# Filling a greasy groove with a charged rim: swaps against a GGDEF domain

The target is a GGDEF domain-containing protein from *Pectobacterium aroidearum*; such domains typically make the bacterial messenger cyclic di-GMP. All structures and outcomes here are computed, not measured, and the predicted effects may be mistaken.

The site sets two chemical problems at once. Target strands offer oily side chains (L41, A43, L45, I51, L53), and a neighbouring helix adds V103 and W106. Around them sit charges: E39, D40, E49, E104 and D111 are acidic, R33, R44 and K55 basic. The strands also expose backbone polar groups. A binder has to bury the oil without stranding the polar groups or clashing with the charges.

Target: MAIIDIDLFKNINDQYGHLAGDAVLKELAVLMRMSLRQEDLVARLGGEEFIILLKDISYQTAMMTIERIRKAIEQHTLEYDRQTLHFTISAGIAAYRSDLASVEDWIQLADANLYAAKRQGRNCVK

The binder is a 78-residue minibinder. In the starting model, helix 1 lies over the oily strands and V103, while helix 2 runs beside target residues 39 to 44.

Starting design: MSRKERARRLFRVLFAIAIQLIVYASERGGDYLSSSSARRRFSELQDFLLFRDDDDDDEEKVKELARAVEAFARAVLQ

Computed backbone of the complex, before any changes:
Amino acid sequence: MAIIDIDLFKNINDQYGHLAGDAVLKELAVLMRMSLRQEDLVARLGGEEFIILLKDISYQTAMMTIERIRKAIEQHTLEYDRQTLHFTISAGIAAYRSDLASVEDWIQLADANLYAAKRQGRNCVK
Amino acid sequence: MSRKERARRLFRVLFAIAIQLIVYASERGGDYLSSSSARRRFSELQDFLLFRDDDDDDEEKVKELARAVEAFARAVLQ
Repeated sequence: MAIIDIDLFKNINDQYGHLAGDAVLKELAVLMRMSLRQEDLVARLGGEEFIILLKDISYQTAMMTIERIRKAIEQHTLEYDRQTLHFTISAGIAAYRSDLASVEDWIQLADANLYAAKRQGRNCVK
Repeated sequence: MSRKERARRLFRVLFAIAIQLIVYASERGGDYLSSSSARRRFSELQDFLLFRDDDDDDEEKVKELARAVEAFARAVLQ
């Protein structure tokens, strides 16, 4: 499981307006869906947060996959209202473990790593 | 508790159920997308979860999610 958050999303809304923020959210959703397999879940949890569930892969492969998405977004240019927008993401990853009591506990593990990514300068995967 | 806050809580419960269904199907070693029905239901659930608007967190949207989760569960489990 990976939890993804758009870096400094409030600044995008403040500088370009909420419609620009909505365009960023839609573009991120499309990019992530195009970058993943049909059996992988990509979901918007709310606000600027997304969850990716990667089926049947190792933690190392999951890290590589999410890092590939992060790099693609970092290099991406979004055209909105005749302006170019750039944005980045931070992500936290937690592998499934059979000793997890709930999905909520799994989310909390990934969220802790997301928090670490943000604290360490954003635009990274932990 | 407001209607919007209740809807958000129900959304989180239904989202957790959807994840649990995926984990359950994966642990059984099956490809839960092996049938055209399961693929269709997963695609519908995926589109709903991915392209939803924050302003759509209301009772009607939660009911739509519940129906999508139920349809996916039926396709995966039986």

## Q46F

Q: Binder Q46, on helix 2, hydrogen-bonds through its side chain to the backbone of target D40 and V42, and packs against L41 and V42. The swap puts an aromatic ring there. Would the Q46F design bind the target better or worse than the incumbent?

A: Far worse, by prediction, so the starting design stays the incumbent. The model gives no trustworthy placement for F46, so its contacts can't be read. A likely reason is polarity: phenylalanine's side chain can't form the hydrogen bonds that glutamine makes.

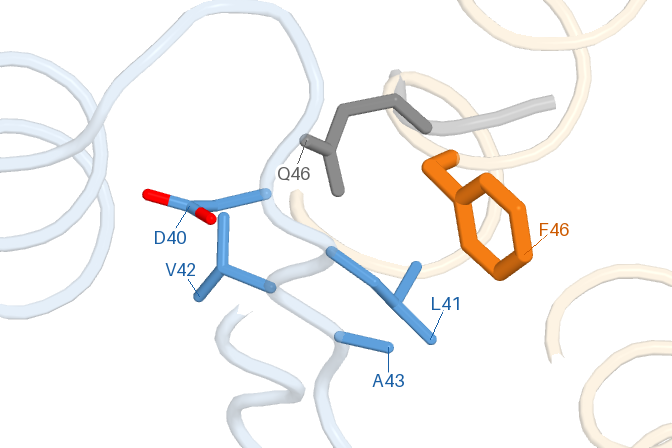
Close-up of Q46F, old side chain gray, new one orange, and target residues D40, L41, V42 and A43 blue. Throughout, dashed lines are the polar contacts of just the one model drawn; only those that persist from model to model count as bonds in the text.

## S26R with S36P

Q: S26, on helix 1, only grazes target K55 and D56. S36, on helix 2, has no lasting contact with the target. Predict the outcome of this double swap on complex formation.

A: Complex formation is predicted to be favoured, and this design becomes the incumbent. R26 now reaches the backbone of target E39, L53 and L54 with side-chain hydrogen bonds and packs on L53 and K55. P36 still touches nothing, while Y32 lets go of K55 and L33 of Q38. Arginine's longer, polar side chain probably helps, but the pair was tried together, so the credit can't be assigned.

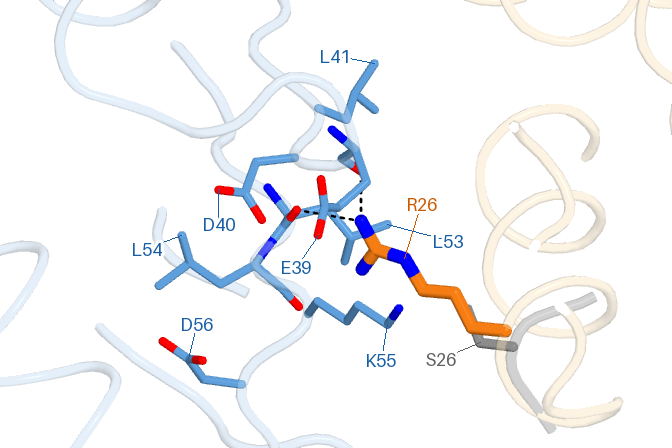
Close-up of S26R with target residues E39, D40, L41, L53, L54, K55 and D56.

## F15I with A71L

Q: F15, on helix 1, packs on target A43, L45 and I51. A71, on helix 3, has no steady target contact. How would you describe the impact of swapping both on binding?

A: Negligible, most likely; the incumbent stays. I15 keeps only L45, and L71 still makes no contact. Elsewhere the exchange is mixed: I19 gains L53 and Q46 gains contacts at D40 and V42, while R26 loses its hydrogen bond to L53 and L50 loses A43. These gains and losses may roughly cancel.

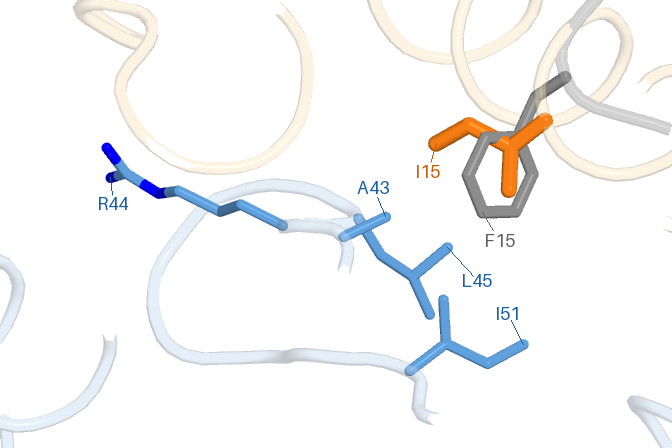
Close-up of F15I with target residues A43, R44, L45 and I51.

## I19L with Q20W

Q: I19 and Q20 are neighbours on helix 1, and both pack on target V103. If these two swaps were the only difference from the incumbent, would binding remain the same?

A: No, it would decrease by a large margin, according to the prediction, and the incumbent stands. L19 and W20 both still pack on V103, though A16 loses its hold there. That one loss hardly explains so large a drop. Tryptophan's bulk may strain the fit, but the two swaps aren't separated.

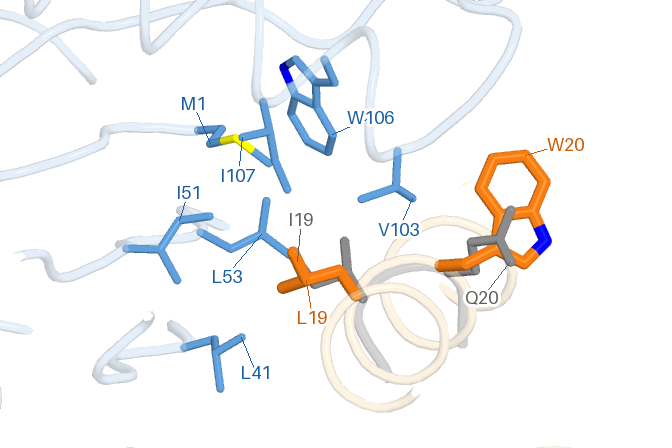
Close-up of I19L and Q20W with target residues M1, L41, I51, L53, V103, W106 and I107.

## A16I with L33D

Q: A16, on helix 1, packs on target V103. L33, in the loop after that helix, packs on target E39. Does this pair of swaps favour binding or disfavour it?

A: It disfavours it, the model suggests, and the incumbent stays. I16 touches V103 and E104, and I19 gains L53, but I22 loses L53 and V23 loses W106. D33 forms a salt bridge with K55 yet sits near E39, where like charges should repel. Which swap does more harm is not resolved.

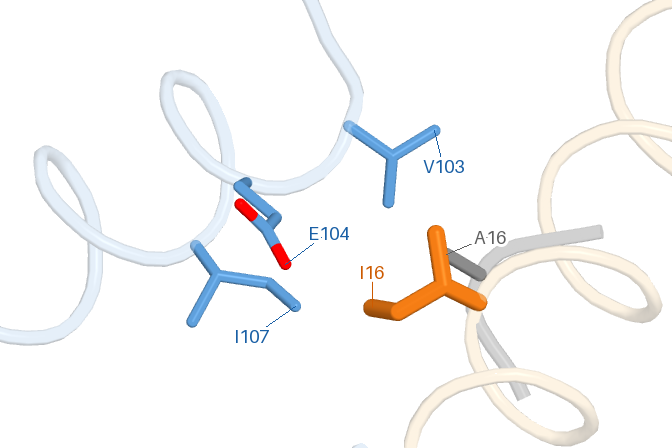
Close-up of A16I with target residues V103, E104 and I107.

## F15Y

Q: In the incumbent, F15 packs on target A43, L45 and I51. The swap keeps the ring and adds a hydroxyl. Assess whether F15Y damages binding to the target.

A: It does; binding is predicted to suffer badly, and the incumbent is kept. The pose of Y15 is too uncertain to interpret. One plausible reason is that the added polar group is costly to bury among oily neighbours.

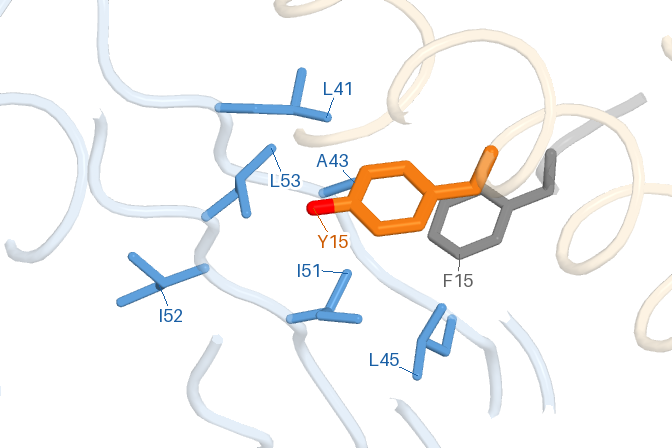
Close-up of F15Y with target residues L41, A43, L45, I51, I52 and L53.

## R39E with L49E

Q: Both residues are on helix 2. Binder R39 lightly brushes target Q38. L49 packs on target A43, and its backbone hydrogen-bonds with the backbone of R44. Would the design with both swaps bind better or worse than the incumbent?

A: Far worse, as modelled, so nothing is carried forward. Neither glutamate has a reliable placement. A charge in place of leucine beside A43 is a likely burden, though the pair leaves each swap's share unknown.

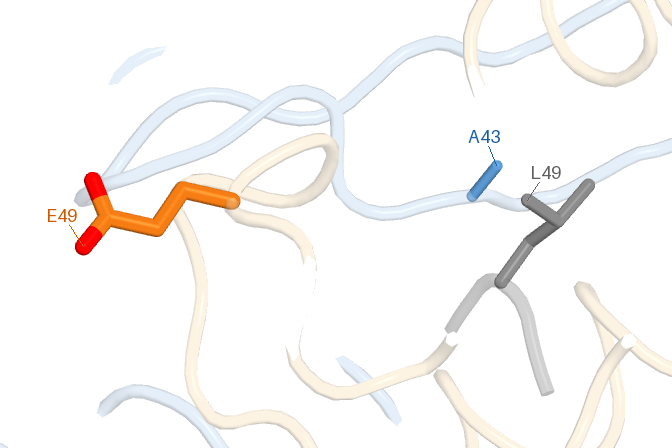
Close-up of L49E, laid onto the earlier design's pose, with target residue A43.

## R26S with Q46N

Q: R26 hydrogen-bonds to the backbone of target E39, L53 and L54 and packs on L53 and K55. Q46 packs on L41 and hydrogen-bonds to the backbone of V42. Predict the outcome of shortening both on complex formation.

A: Complex formation is predicted to be unaffected, and the incumbent stays. S26 falls back to a light touch on K55 and D56. N46 keeps L41 and hydrogen-bonds to the backbone of both D40 and V42. Y32 gains packing on E39 and K55, and F42 on D40. Those gains may offset the lost arginine contacts, which therefore look helpful at most, not essential.

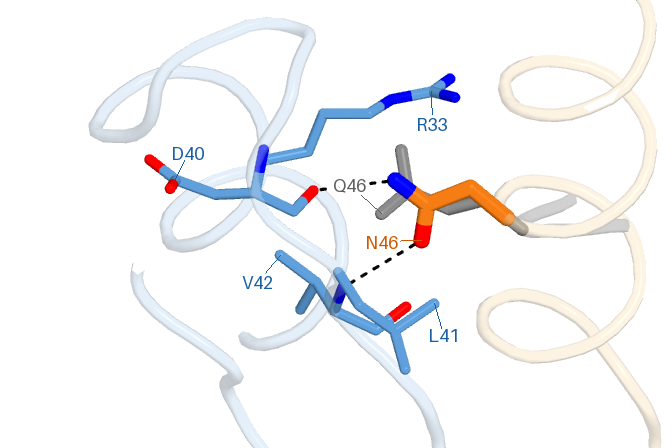
Close-up of Q46N with target residues R33, D40, L41 and V42.

## F15I

Q: Here the isoleucine swap comes alone, without A71L. F15 still packs on target A43, L45 and I51. How would you describe the impact of F15I on binding?

A: Positive, most likely, and this design becomes the incumbent. I15 itself keeps only L45, but I19 gains L53, F42 gains D40 and D54 packs on R44. V23 loses W106, and R26 its hydrogen bond to L53. Perhaps the smaller side chain lets its neighbours settle closer. The earlier pairing with A71L came out level, so the benefit deserves some caution.

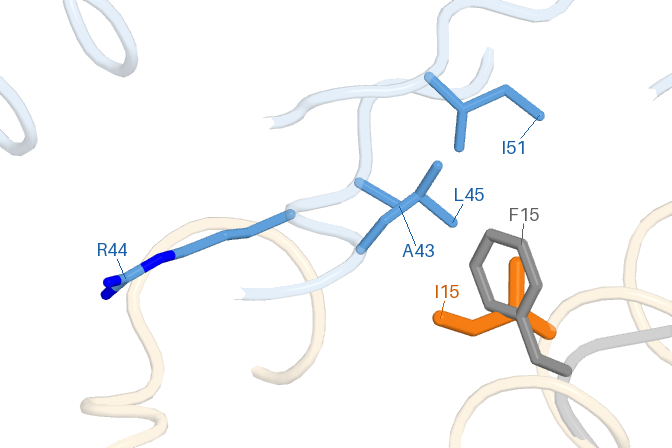
Close-up of F15I with target residues A43, R44, L45 and I51.

## A16L

Q: A16 packs on target V103 from helix 1. The swap makes a small side chain considerably larger. If A16L were the only difference from the incumbent, would binding remain the same?

A: No, it would be expected to decrease, and the incumbent stays. L16 packs on E104 instead of V103, while I19 loses L53 and D54 loses its packing on R44. The extra bulk probably doesn't fit where alanine did.

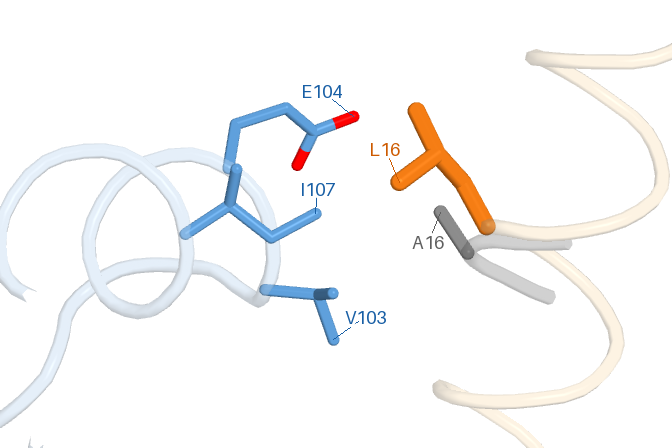
Close-up of A16L with target residues V103, E104 and I107.

## F11W with E27R

Q: F11, near the start of helix 1, has no steady target contact. E27, near its end, hydrogen-bonds to target Y96. Does this double swap favour binding or disfavour it?

A: Neither, it seems from the prediction; the incumbent stays. W11 hydrogen-bonds to the backbone of R44 and packs on L45, and R12 gains a salt bridge with E49. Against that, R27 merely skims Y96, F42 loses D40, and R52 loses its side-chain hydrogen bonds to the backbone of R44 and L45. The new contacts seem to be paid for by the old.

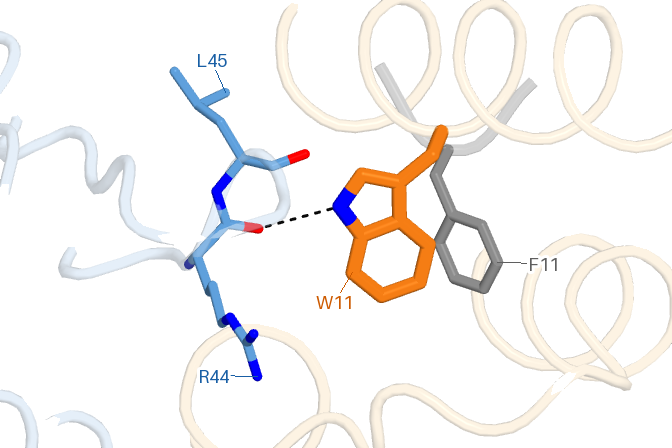
Close-up of F11W with target residues R44 and L45.

## V23F

Q: V23, on helix 1, packs on target Y96. The swap offers a larger, aromatic side chain. Assess whether V23F damages binding to the target.

A: It does; binding is predicted to suffer greatly, and the incumbent stays. F23 actually touches more, reaching both Y96 and W106. R26 gains a salt bridge with D56, and Y32 packs on K55. But E27 loses its hydrogen bond to Y96, R26 its bond to the backbone of L54, and F42 its packing on D40. The larger ring may push its surroundings out of place.

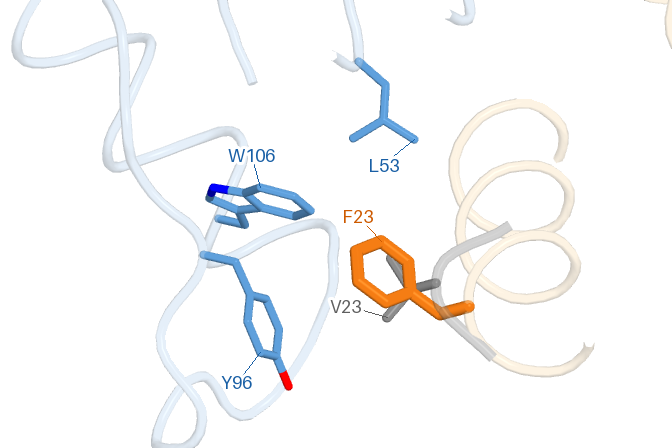
Close-up of V23F with target residues L53, Y96 and W106.

## F42L

Q: Binder F42, on helix 2, packs on target E39, D40 and L41. Would the F42L design bind the target better or worse than the incumbent?

A: Far worse, by prediction, so the incumbent stands. L42 makes only passing contact with Q38 and L41. R12 gains a salt bridge with E49, evidently too little to compensate. Leucine is smaller and lacks the flat ring, so it probably covers this surface less well.

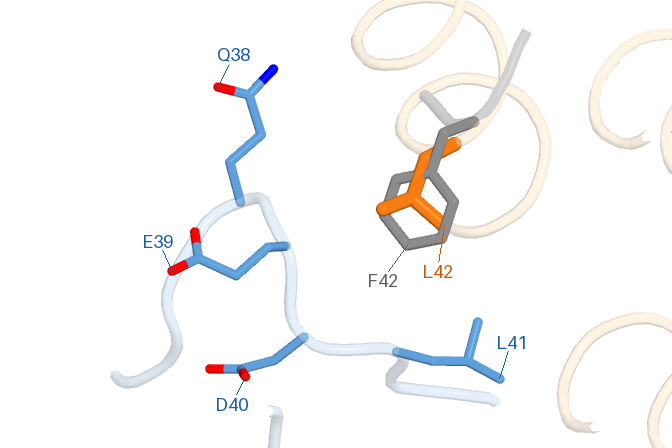
Close-up of F42L with target residues Q38, E39, D40 and L41.

## F42M with L50H

Q: F42 packs on target E39, D40 and L41. L50, at the other end of helix 2, packs on target A29, R33, V42 and F50. Predict the outcome of this double swap on complex formation.

A: Complex formation is predicted to be strongly disfavoured, and the incumbent stays. Neither new side chain can be placed with any assurance. Histidine is more polar than leucine and so a doubtful match for an oily pocket, but the design can't say which swap matters more.

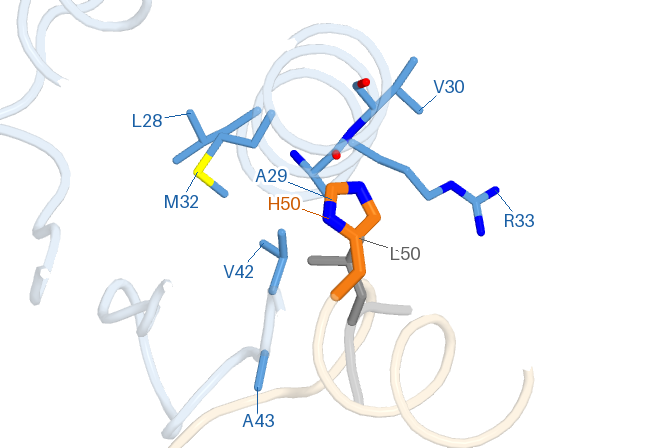
Close-up of L50H, laid onto the earlier design's pose, with target residues L28, A29, V30, M32, R33, V42 and A43.

## I15S

Q: I15 packs on target L45. The swap replaces it with a small, polar side chain. How would you describe the impact of I15S on binding?

A: Strongly negative, most likely; the incumbent stays. S15 has no dependable pose to examine. Serine offers little oily surface to cover L45, which is the probable reason.

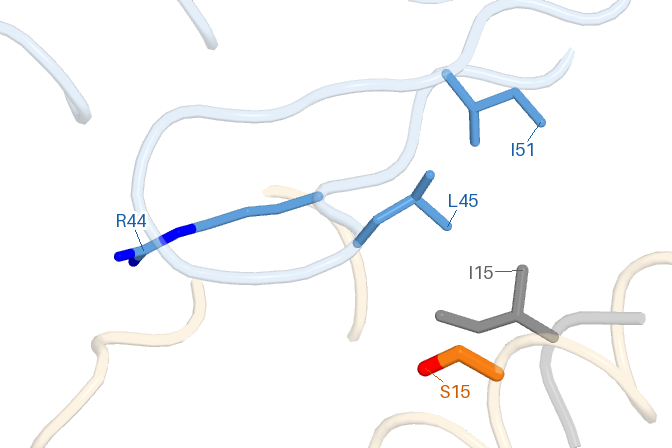
Close-up of I15S with target residues R44, L45 and I51.

## F11W with L49A

Q: F11 has no steady target contact. L49 packs on target A43 and shares a backbone-to-backbone hydrogen bond with R44. If these swaps were the only difference from the incumbent, would binding remain the same?

A: No, it would increase, the model predicts, and this design becomes the incumbent. W11 packs on L45 and hydrogen-bonds to the backbone of R44. A49 gives up A43 but keeps the backbone bond. R12 now packs on L45 and forms salt bridges with E49 and D111, while F42 loses D40 and R52 loses its side-chain bonds to the backbone of R44 and L45. The added opposite-charge pairs may help, but the gain belongs to the pair.

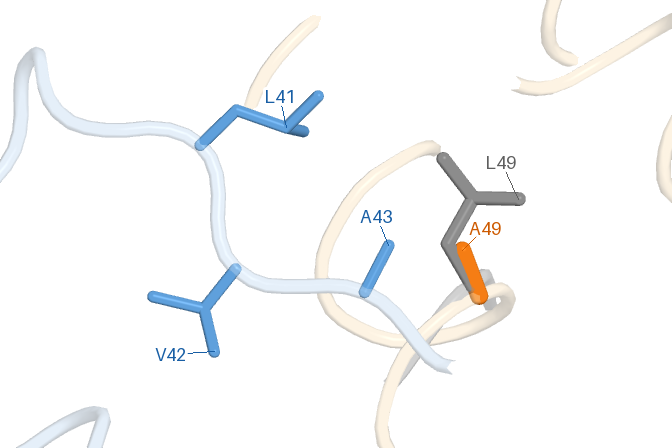
Close-up of L49A with target residues L41, V42 and A43.

## E27R

Q: E27 hydrogen-bonds to target Y96. The swap reverses its charge. Does E27R favour binding or disfavour it?

A: Neither, it seems from the model, and the incumbent stays. R27 also hydrogen-bonds to Y96, which may be why little changes, although W11 loses L45 and V23 loses Y96.

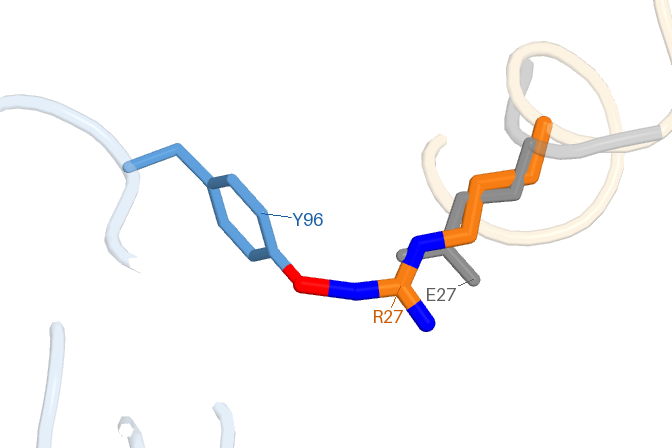
Close-up of E27R with target residue Y96.

## Q46S

Q: Q46 packs on target V42 and hydrogen-bonds to its backbone. Assess whether the shorter, still polar serine damages binding to the target.

A: It doesn't; binding is predicted to hold steady, and the incumbent is kept. S46 retains the bond to the backbone of V42 and adds one to target R33, but loses the packing. D31 gains a salt bridge with K55, and F42 packs on D40. Keeping a polar group here is probably what matters.

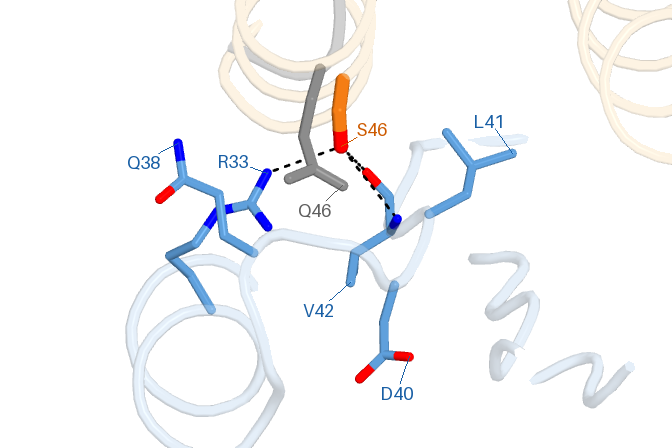
Close-up of Q46S with target residues R33, Q38, D40, L41 and V42.

## Q46L with L50D

Q: Q46 packs on V42 and hydrogen-bonds to its backbone. L50 packs on target A29, R33, V42, A43 and F50. Would the design with both swaps bind better or worse than the incumbent?

A: Far worse, as predicted, so the incumbent stands. Neither side chain settles into a credible pose. Aspartate's charge is a poor partner for the oily surface leucine covers, though the shares of the two swaps remain unknown.

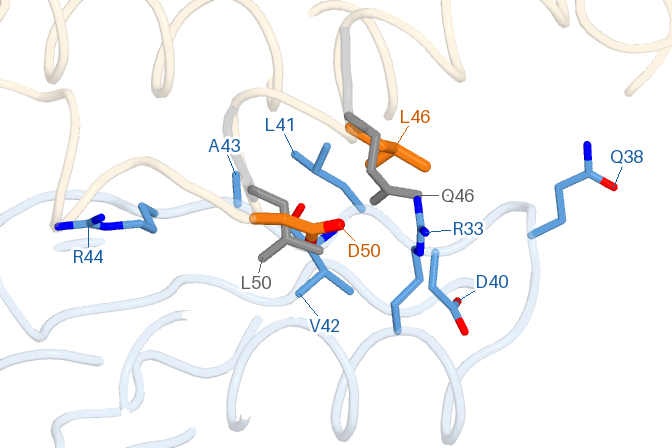
Close-up of Q46L and L50D, laid onto the earlier design's pose, with target residues R33, Q38, D40, L41, V42, A43 and R44.

## The overall best

The best design is the one carrying S26R, S36P, F15I, F11W and L49A. It is predicted to bind far better than the start.

Final design: MSRKERARRLWRVLIAIAIQLIVYARERGGDYLSSPSARRRFSELQDFALFRDDDDDDEEKVKELARAVEAFARAVLQ

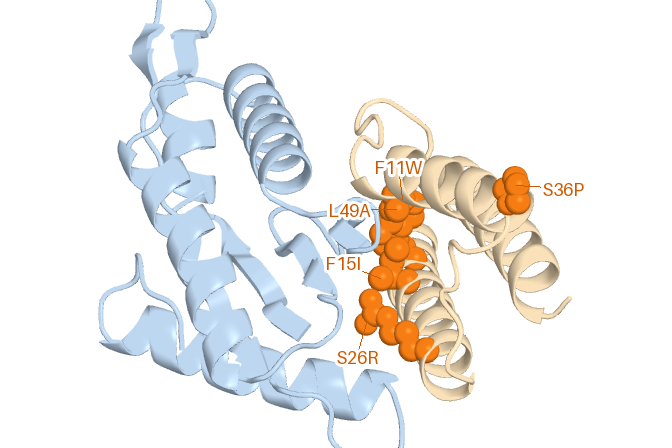
The whole final complex, target pale blue and binder pale orange, with the side chains that differ from the start as orange spheres.

## What this target wants from a binder

The predictions favor an oily face on helix 1. Position 15 wants a purely hydrophobic side chain: isoleucine looks at least as good as phenylalanine, while tyrosine and serine both fare far worse. I19 and I22 fill the groove around L41 and L53. Position 16 should stay small, since leucine does worse alone and isoleucine does worse alongside L33D. Position 23 favors valine over phenylalanine, even though the larger ring touches more of the target.

On helix 2, F42 covers E39 and L41, and leucine is a poor substitute. L50 fills the pocket around A29, V42 and F50; histidine and aspartate each appear only in failing pairs, so the case for an oily residue is strong but not isolated. Position 46 wants a polar side chain that can reach the backbone of V42: serine is tolerated alone and asparagine in a pair, while phenylalanine fails. Position 49 accepts alanine in a winning pair, and glutamate appears only in a failing one.

At the rim, R12 suits acidic E49 and D111, and W11 can cover L45, though its own contribution is unproven. R26 offers useful-looking contacts that the design can apparently do without, and position 27 tolerates either charge. The things to avoid are buried polar or charged groups on the oily face, extra bulk at positions 16 and 23, and acidic side chains close to E39 or D22. A longer contact list alone is no guarantee of better predicted binding.